Side-chain changes in a minibinder directed at ribosomal protein bS6

The target is the small ribosomal subunit protein bS6 from Actinomycetes.

Target sequence: MSVSTAPRHYELLLILDPNLDERTVSPSIDTFLNVIRQGGGSVENVDIWGKRRLAFEIRKNPEGIYAVIKVTAASATVDELDRQLNLNESVLRTKITRTPEKIRVRRTRNSKK

Starting binder sequence: SQAARNARTIIRLAHETRRGGFPEFKFNMLVAAYERRPRILRREFRAFDPAMFREFEREYRAYRRRAAQ

This is the structural model for those sequences.
């Protein structure tokens, strides 16, 4: 149960039902994000792009509401969030991807001459 | 910036599973990111993989032609 899970950075890519009012989308997303907060994580950013045309339809919808969200949380918390998103009929597609933790290497500059 | 970070995320995701094209969900995300902030996406994509960007651009133009008819 306990996990060696230092919080990690995750990015959630969501496409939501186009029939949702863009202005009510934020409260719905915030409700999902309570999973992150209850698990001891933090929500770093919520970027709701709005309703946009889909180049490929999803479940016969030619449009979708796009959102990109960054969180910091343990993997178990993110797994629970993923589960809840997949159960909700208003979520057409979700993808959660882990952000690379370190881009800069600490080792000296071992550049090859 | 937030827009540049979003672009890099979507580009990495598209790269991870690319098999001779862009899967539908990832193409949807790339198109949305590109149309929202075309200069930023172009810059980040070219920095990541210029050949992959040229492939995306070709597919994007084909998509726009179909959508315009």
């Amino acid at each position: 149960m306990s996990v060696s899970t230092a919080p990690r950075h995750y990015e959630l890519l969501l496409i939501l039902d186009p029939n949702l009012d863009e202005r009510t989308v934020s409260p719905s997303i915030d409700t999902f994000l309570n999973v992150i907060r209850q698990g001891g994580g933090s929500v770093e950013n919520v970027d709701i792009w709005g309703k946009r045309r889909l180049a490929f339809e999803i479940r016969k919808n030619p449009e979708g509401i796009y959102a990109v969200i960054k969180v910091t949380a343990a993997s178990a918390t993110v797994d629970e969030l993923d589960r809840q998103l997949n159960l909700n009929e208003s979520v057409l597609r979700t993808k959660i991807t882990r952000t690379p933790e370190k881009i800069r290497v600490r080792r000296t500059r071992n550049s090859k001459k | 910036s937030q827009a540049a970070r979003n672009a890099r995320t979507i580009i990495r995701l598209a790269h991870e599973t690319r098999r001779g094209g862009f899967p539908e969900f990832k193409f949807n995300m790339l198109v949305a990111a590109y149309e929202r902030r075309p200069r930023i996406l172009r810059r980040e994509f070219r920095a990541f993989d210029p050949a992959m960007f040229r492939e995306f651009e070709r597919e994007y133009r084909a998509y726009r032609r179909r959508a315009a008819q």

Every structure and every effect on binding described here is a computational prediction, not a measurement.

The first variant combines V31W and R36K in the binder's second helix and ranks far lower than the starting design, which remains the incumbent. Originally, Val31 only grazes target Ala55, while Arg36 forms a salt bridge with target Asp47 and lies against Trp49 and the similarly charged Arg52. The variant cannot be placed reliably on the target, so the loss cannot be traced to a contact or to either change.

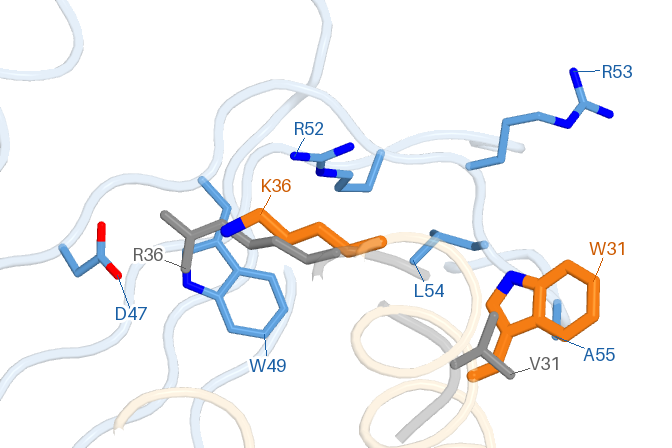
V31W and R36K, with old side chains in gray, new ones in orange and target residues, including Asp47, Trp49, Arg52 and Ala55, in blue. Only one of the repeated predictions is pictured each time, with dashes for its possible hydrogen bonds; the discussion ignores those that don't recur across predictions.

With A32F and R36F, the binder is much less likely to bind, by the model. Binder Ala32 sits against target Trp49 and Tyr66, where a phenyl ring may not fit, and phenylalanine at position 36 cannot form a salt bridge. Both explanations are tentative, since no dependable complex emerges.

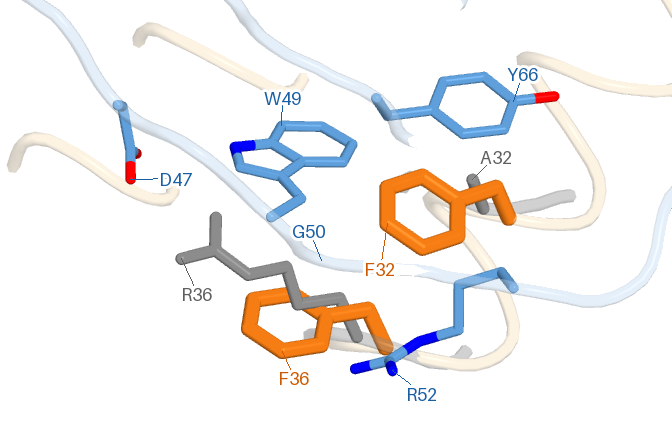
A32F and R36F beside target Asp47, Trp49, Arg52 and Tyr66.

R36N alone is predicted to be strongly deleterious. Asparagine hydrogen-bonds to target Arg52 but gives up the salt bridge to Asp47 and the packing on Trp49, and contacts along the binder's first helix also shift. Arginine's reach and charge seem to be worth more here than relief from a neighboring positive charge.

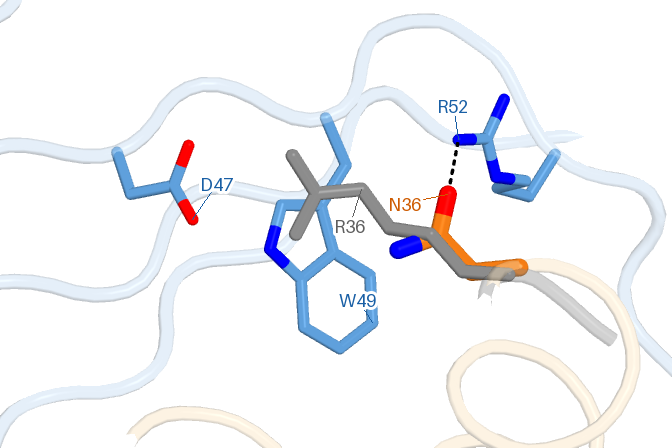
R36N with target Asp47, Trp49 and Arg52.

Computed binding goes down sharply when R12V is paired with F25M. In the incumbent, Arg12 forms a salt bridge with target Glu11 and touches Pro100, while Phe25 rests on target Ile15, Arg93 and Lys95. A flexible methionine may cover that strand surface less well than a flat ring, but the variant's position is too uncertain to confirm this.

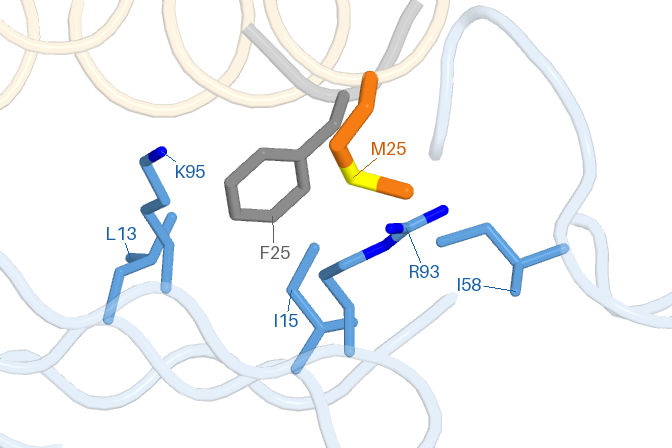
F25M among target Leu13, Ile15, Arg93 and Lys95.

M29F, in the second helix, is predicted to be beneficial and becomes the incumbent. Methionine contacts target Leu13, Ile15 and Tyr66; phenylalanine keeps these and also reaches Leu14, Trp49 and Val68. The ring probably fills this hydrophobic patch on the target's sheet more completely. Elsewhere, binder Asn6 trades packing on target Trp49 for a hydrogen bond to Lys70, and binder Arg5 is no longer close to that lysine's like charge.

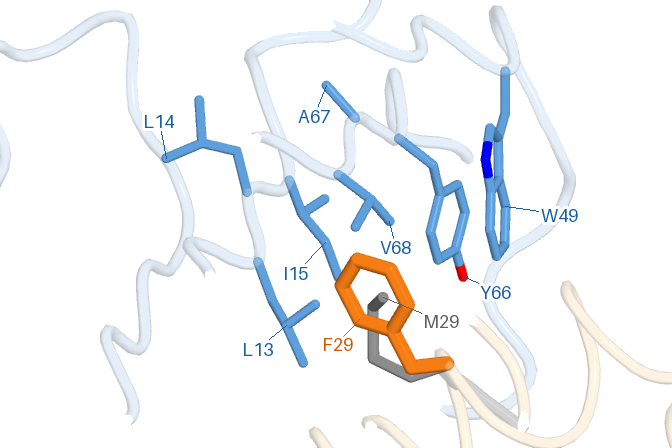
M29F with target Leu13, Leu14, Ile15, Trp49, Tyr66 and Val68.

Adding E24R and E35W gives a variant that ranks lower than the new incumbent. Binder position 24 leans on target Phe56 with either side chain, and Trp35 packs against target Arg52, which Glu35 only brushed. The added contact does not pay off, perhaps because the changes make an already arginine-rich binder more positive against a site with several basic residues.

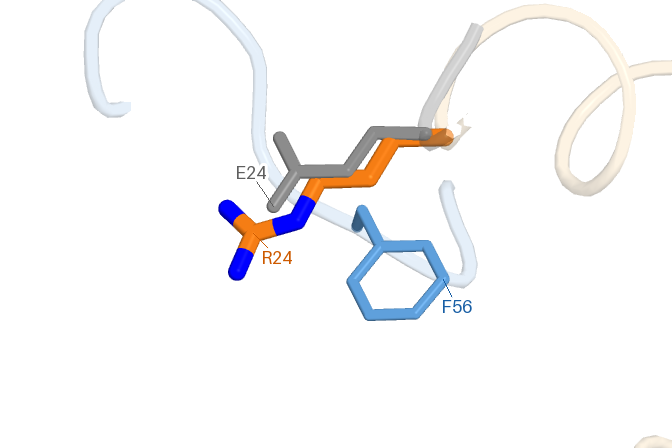
E24R next to target Phe56.

R12V on its own is predicted to be damaging. Valine loses both the salt bridge to target Glu11 and the contact with Pro100, and finds no lasting replacement. The first helix appears to need a long, positive side chain here to reach the acid on the target's strand.

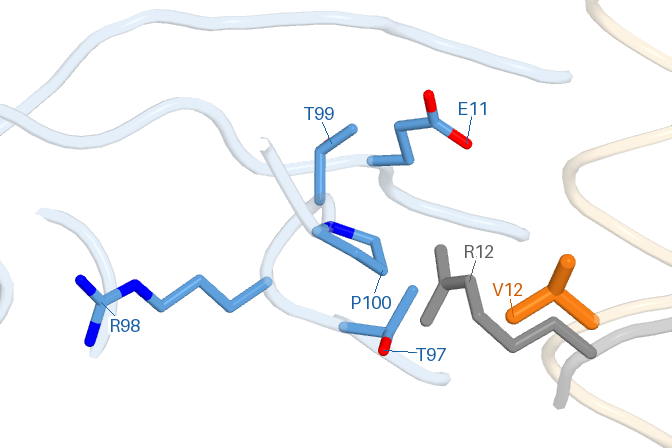
R12V near target Glu11, Thr97 and Pro100.

The variant carrying F27Y and E44Q is less likely to bind, by the model. Binder Tyr27 meets target Ala55 and Phe56 just as phenylalanine does, and position 44, in the third helix, has no persistent target contact in either form. The contacts leave this decline unexplained.

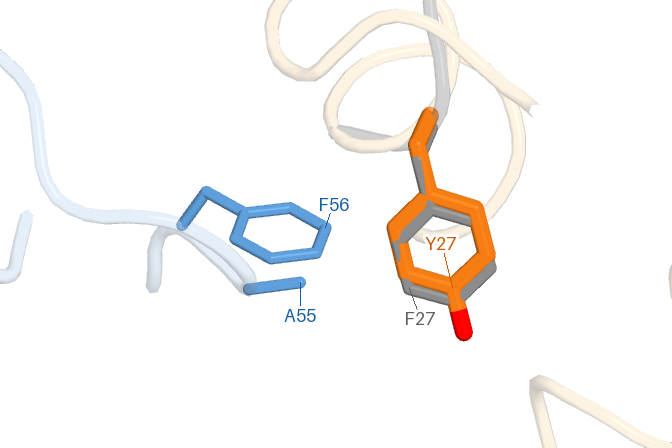
F27Y beside target Ala55 and Phe56.

N28Y ranks far below the incumbent. Binder Asn28 nestles against target Leu54 and Phe56 and hydrogen-bonds to the loop backbone at Ala55 and Phe56, while its own backbone bonds to target Tyr66. Tyrosine touches more of the target, including Ile15 and Ile58, but keeps only the hydrogen bond to Phe56, and binder Glu24 loses its contact with that residue. Extra bulk seems a poor substitute for a precise polar fit.

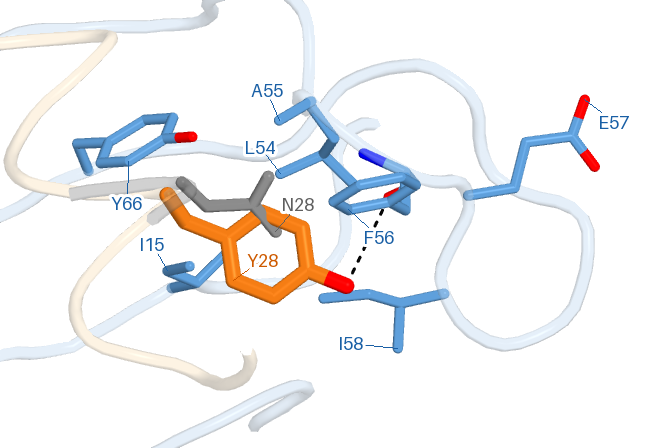
N28Y with target Ile15, Leu54, Ala55, Phe56, Ile58 and Tyr66.

With Q2Y and T9H in the first helix, computed binding goes down. In this comparison, position 2 only skims target Asn45 and Lys70 before and after, and His9 preserves threonine's hydrogen bond to target Glu11. However, binder Asn6 loses target Asp47 and Val68, and binder Arg12 loses its salt bridge. One or both larger side chains may unsettle their neighbors.

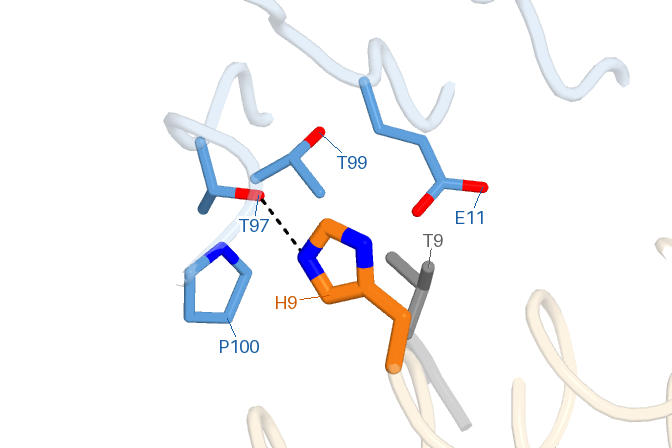
T9H near target Glu11, Thr97, Thr99 and Pro100.

E24S with R43L is predicted to be neutral, and the incumbent stays. Serine still touches target Phe56, and binder position 43 makes no sustained contact either way. Position 24 apparently does not require glutamate, at least when a positive charge is removed along with it.

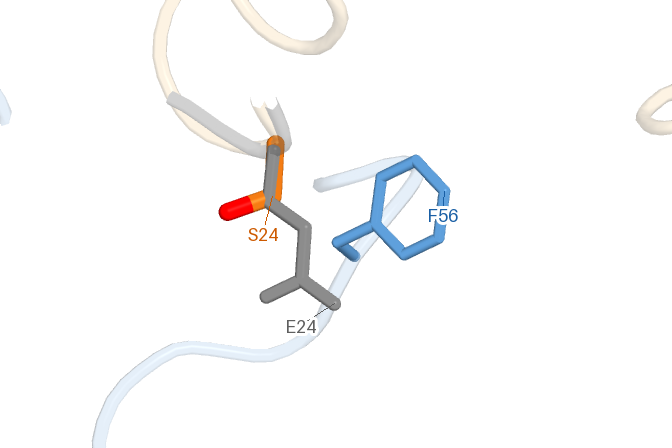
E24S beside target Phe56.

E35D leaves computed binding about level and is not carried forward. The shorter acid keeps the charge but loses a glancing contact with target Arg52, which suggests that this contact contributes little.

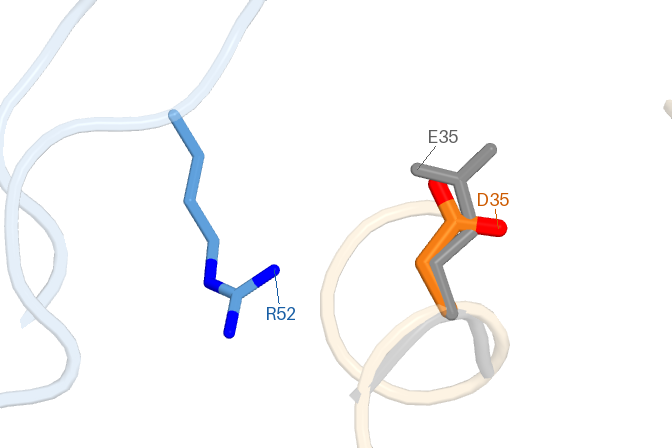
E35D with target Arg52.

Together, R12L and R36K are predicted to be deleterious. Binder Leu12 touches target Ile103 in place of Glu11 and Pro100. Binder Lys36 stays against target Trp49 and Arg52 but no longer pairs with Asp47, and binder Phe29 loses target Val68. The missing salt bridges are a plausible cause, although the share of each change is unknown.

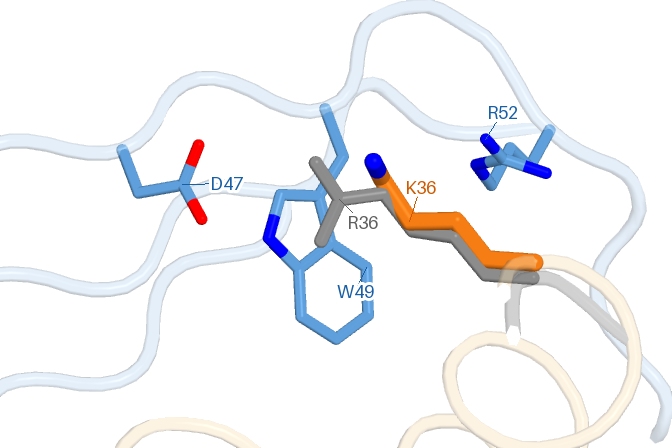
R36K among target Asp47, Trp49 and Arg52.

The L30A variant ranks lower. Neither leucine nor alanine holds a contact with the target, although binder Asn6 loses its packing on target Val68. Leucine may support the binder's own fold, but the interface contacts cannot establish that.

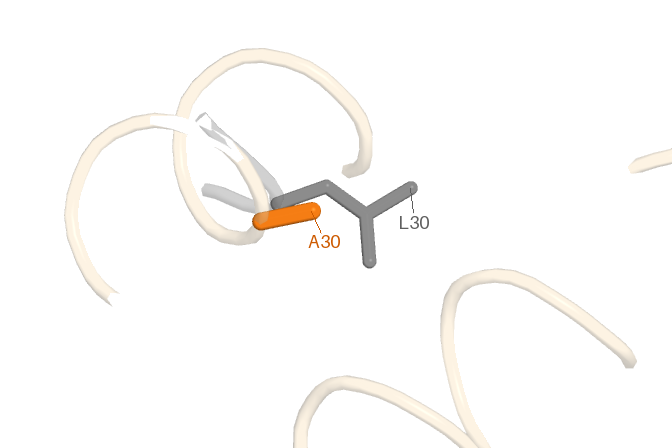
L30A, with no target residue near enough to be drawn.

R8E and K26I together make the binder much more likely to bind, by the model, and both join M29F in the incumbent. Neither position has a stable target contact before or after. Binder Asn6 regains target Trp49 while binder Phe29 loses Val68, an exchange that hardly explains so large a gain. Lower positive charge might ease repulsion within the binder or with the target, or isoleucine might improve helix packing; neither change can be credited separately.

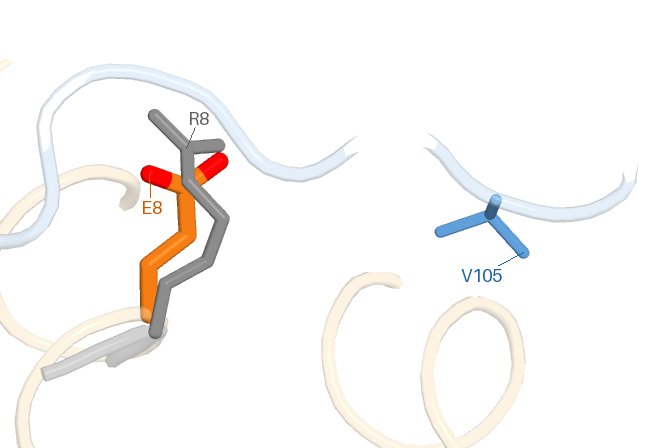
R8E with target Val105.

A4E is predicted to be tolerated, ranking about level with the incumbent, and is not kept. Binder position 4 engages no target residue consistently in either form, so added negative charge does not seem to help everywhere.

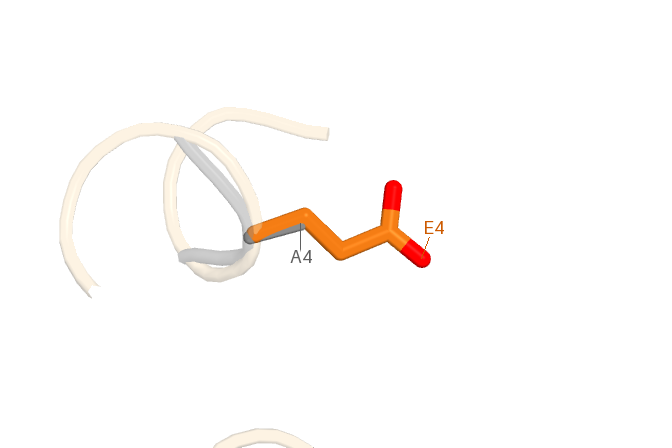
A4E, with no target residue close enough to appear.

The best design overall carries R8E, K26I and M29F. It ranks far higher than the starting design, and its interface is predicted with confidence.

Final binder sequence: SQAARNAETIIRLAHETRRGGFPEFIFNFLVAAYERRPRILRREFRAFDPAMFREFEREYRAYRRRAAQ

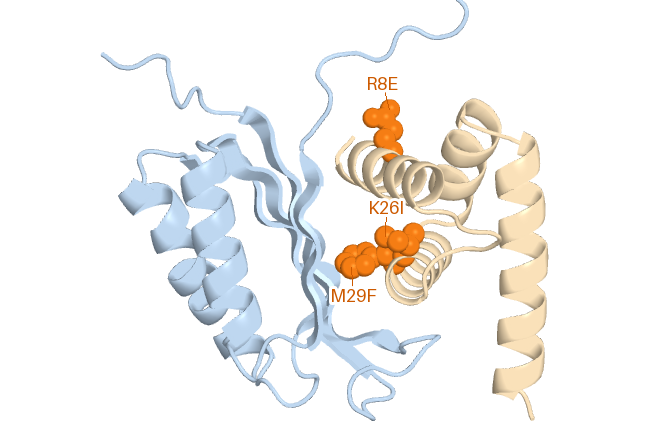
The final complex, with the target in pale blue, the binder in pale orange and the side chains changed by R8E, K26I and M29F as orange spheres.

The predictions favor a binder whose second helix covers the target's hydrophobic sheet with aromatic rings: Phe29 against target Leu13, Ile15, Trp49 and Tyr66, with Phe25 alongside. At the target's Ala55 and Phe56 loop, they favor the compact, hydrogen-bonding Asn28 over a bulky tyrosine. The binder's Phe25, Phe27 and small Ala32 are reasonable to retain, though each is tested only in combination.

Around this core, the predictions favor arginine at binder positions 12 and 36. Arg12 pairs with target Glu11, and Arg36 lies on target Trp49, although its salt bridge to Asp47 is absent from the final model. The binder's small polar Asn6 and Thr9 supply further hydrogen bonds. Away from direct contact, the preferred design keeps Leu30 and combines Glu8 with Ile26. The changes to avoid, by the model, are shortening either arginine, enlarging Asn28 and, more tentatively, crowding the first helix or raising the binder's positive charge.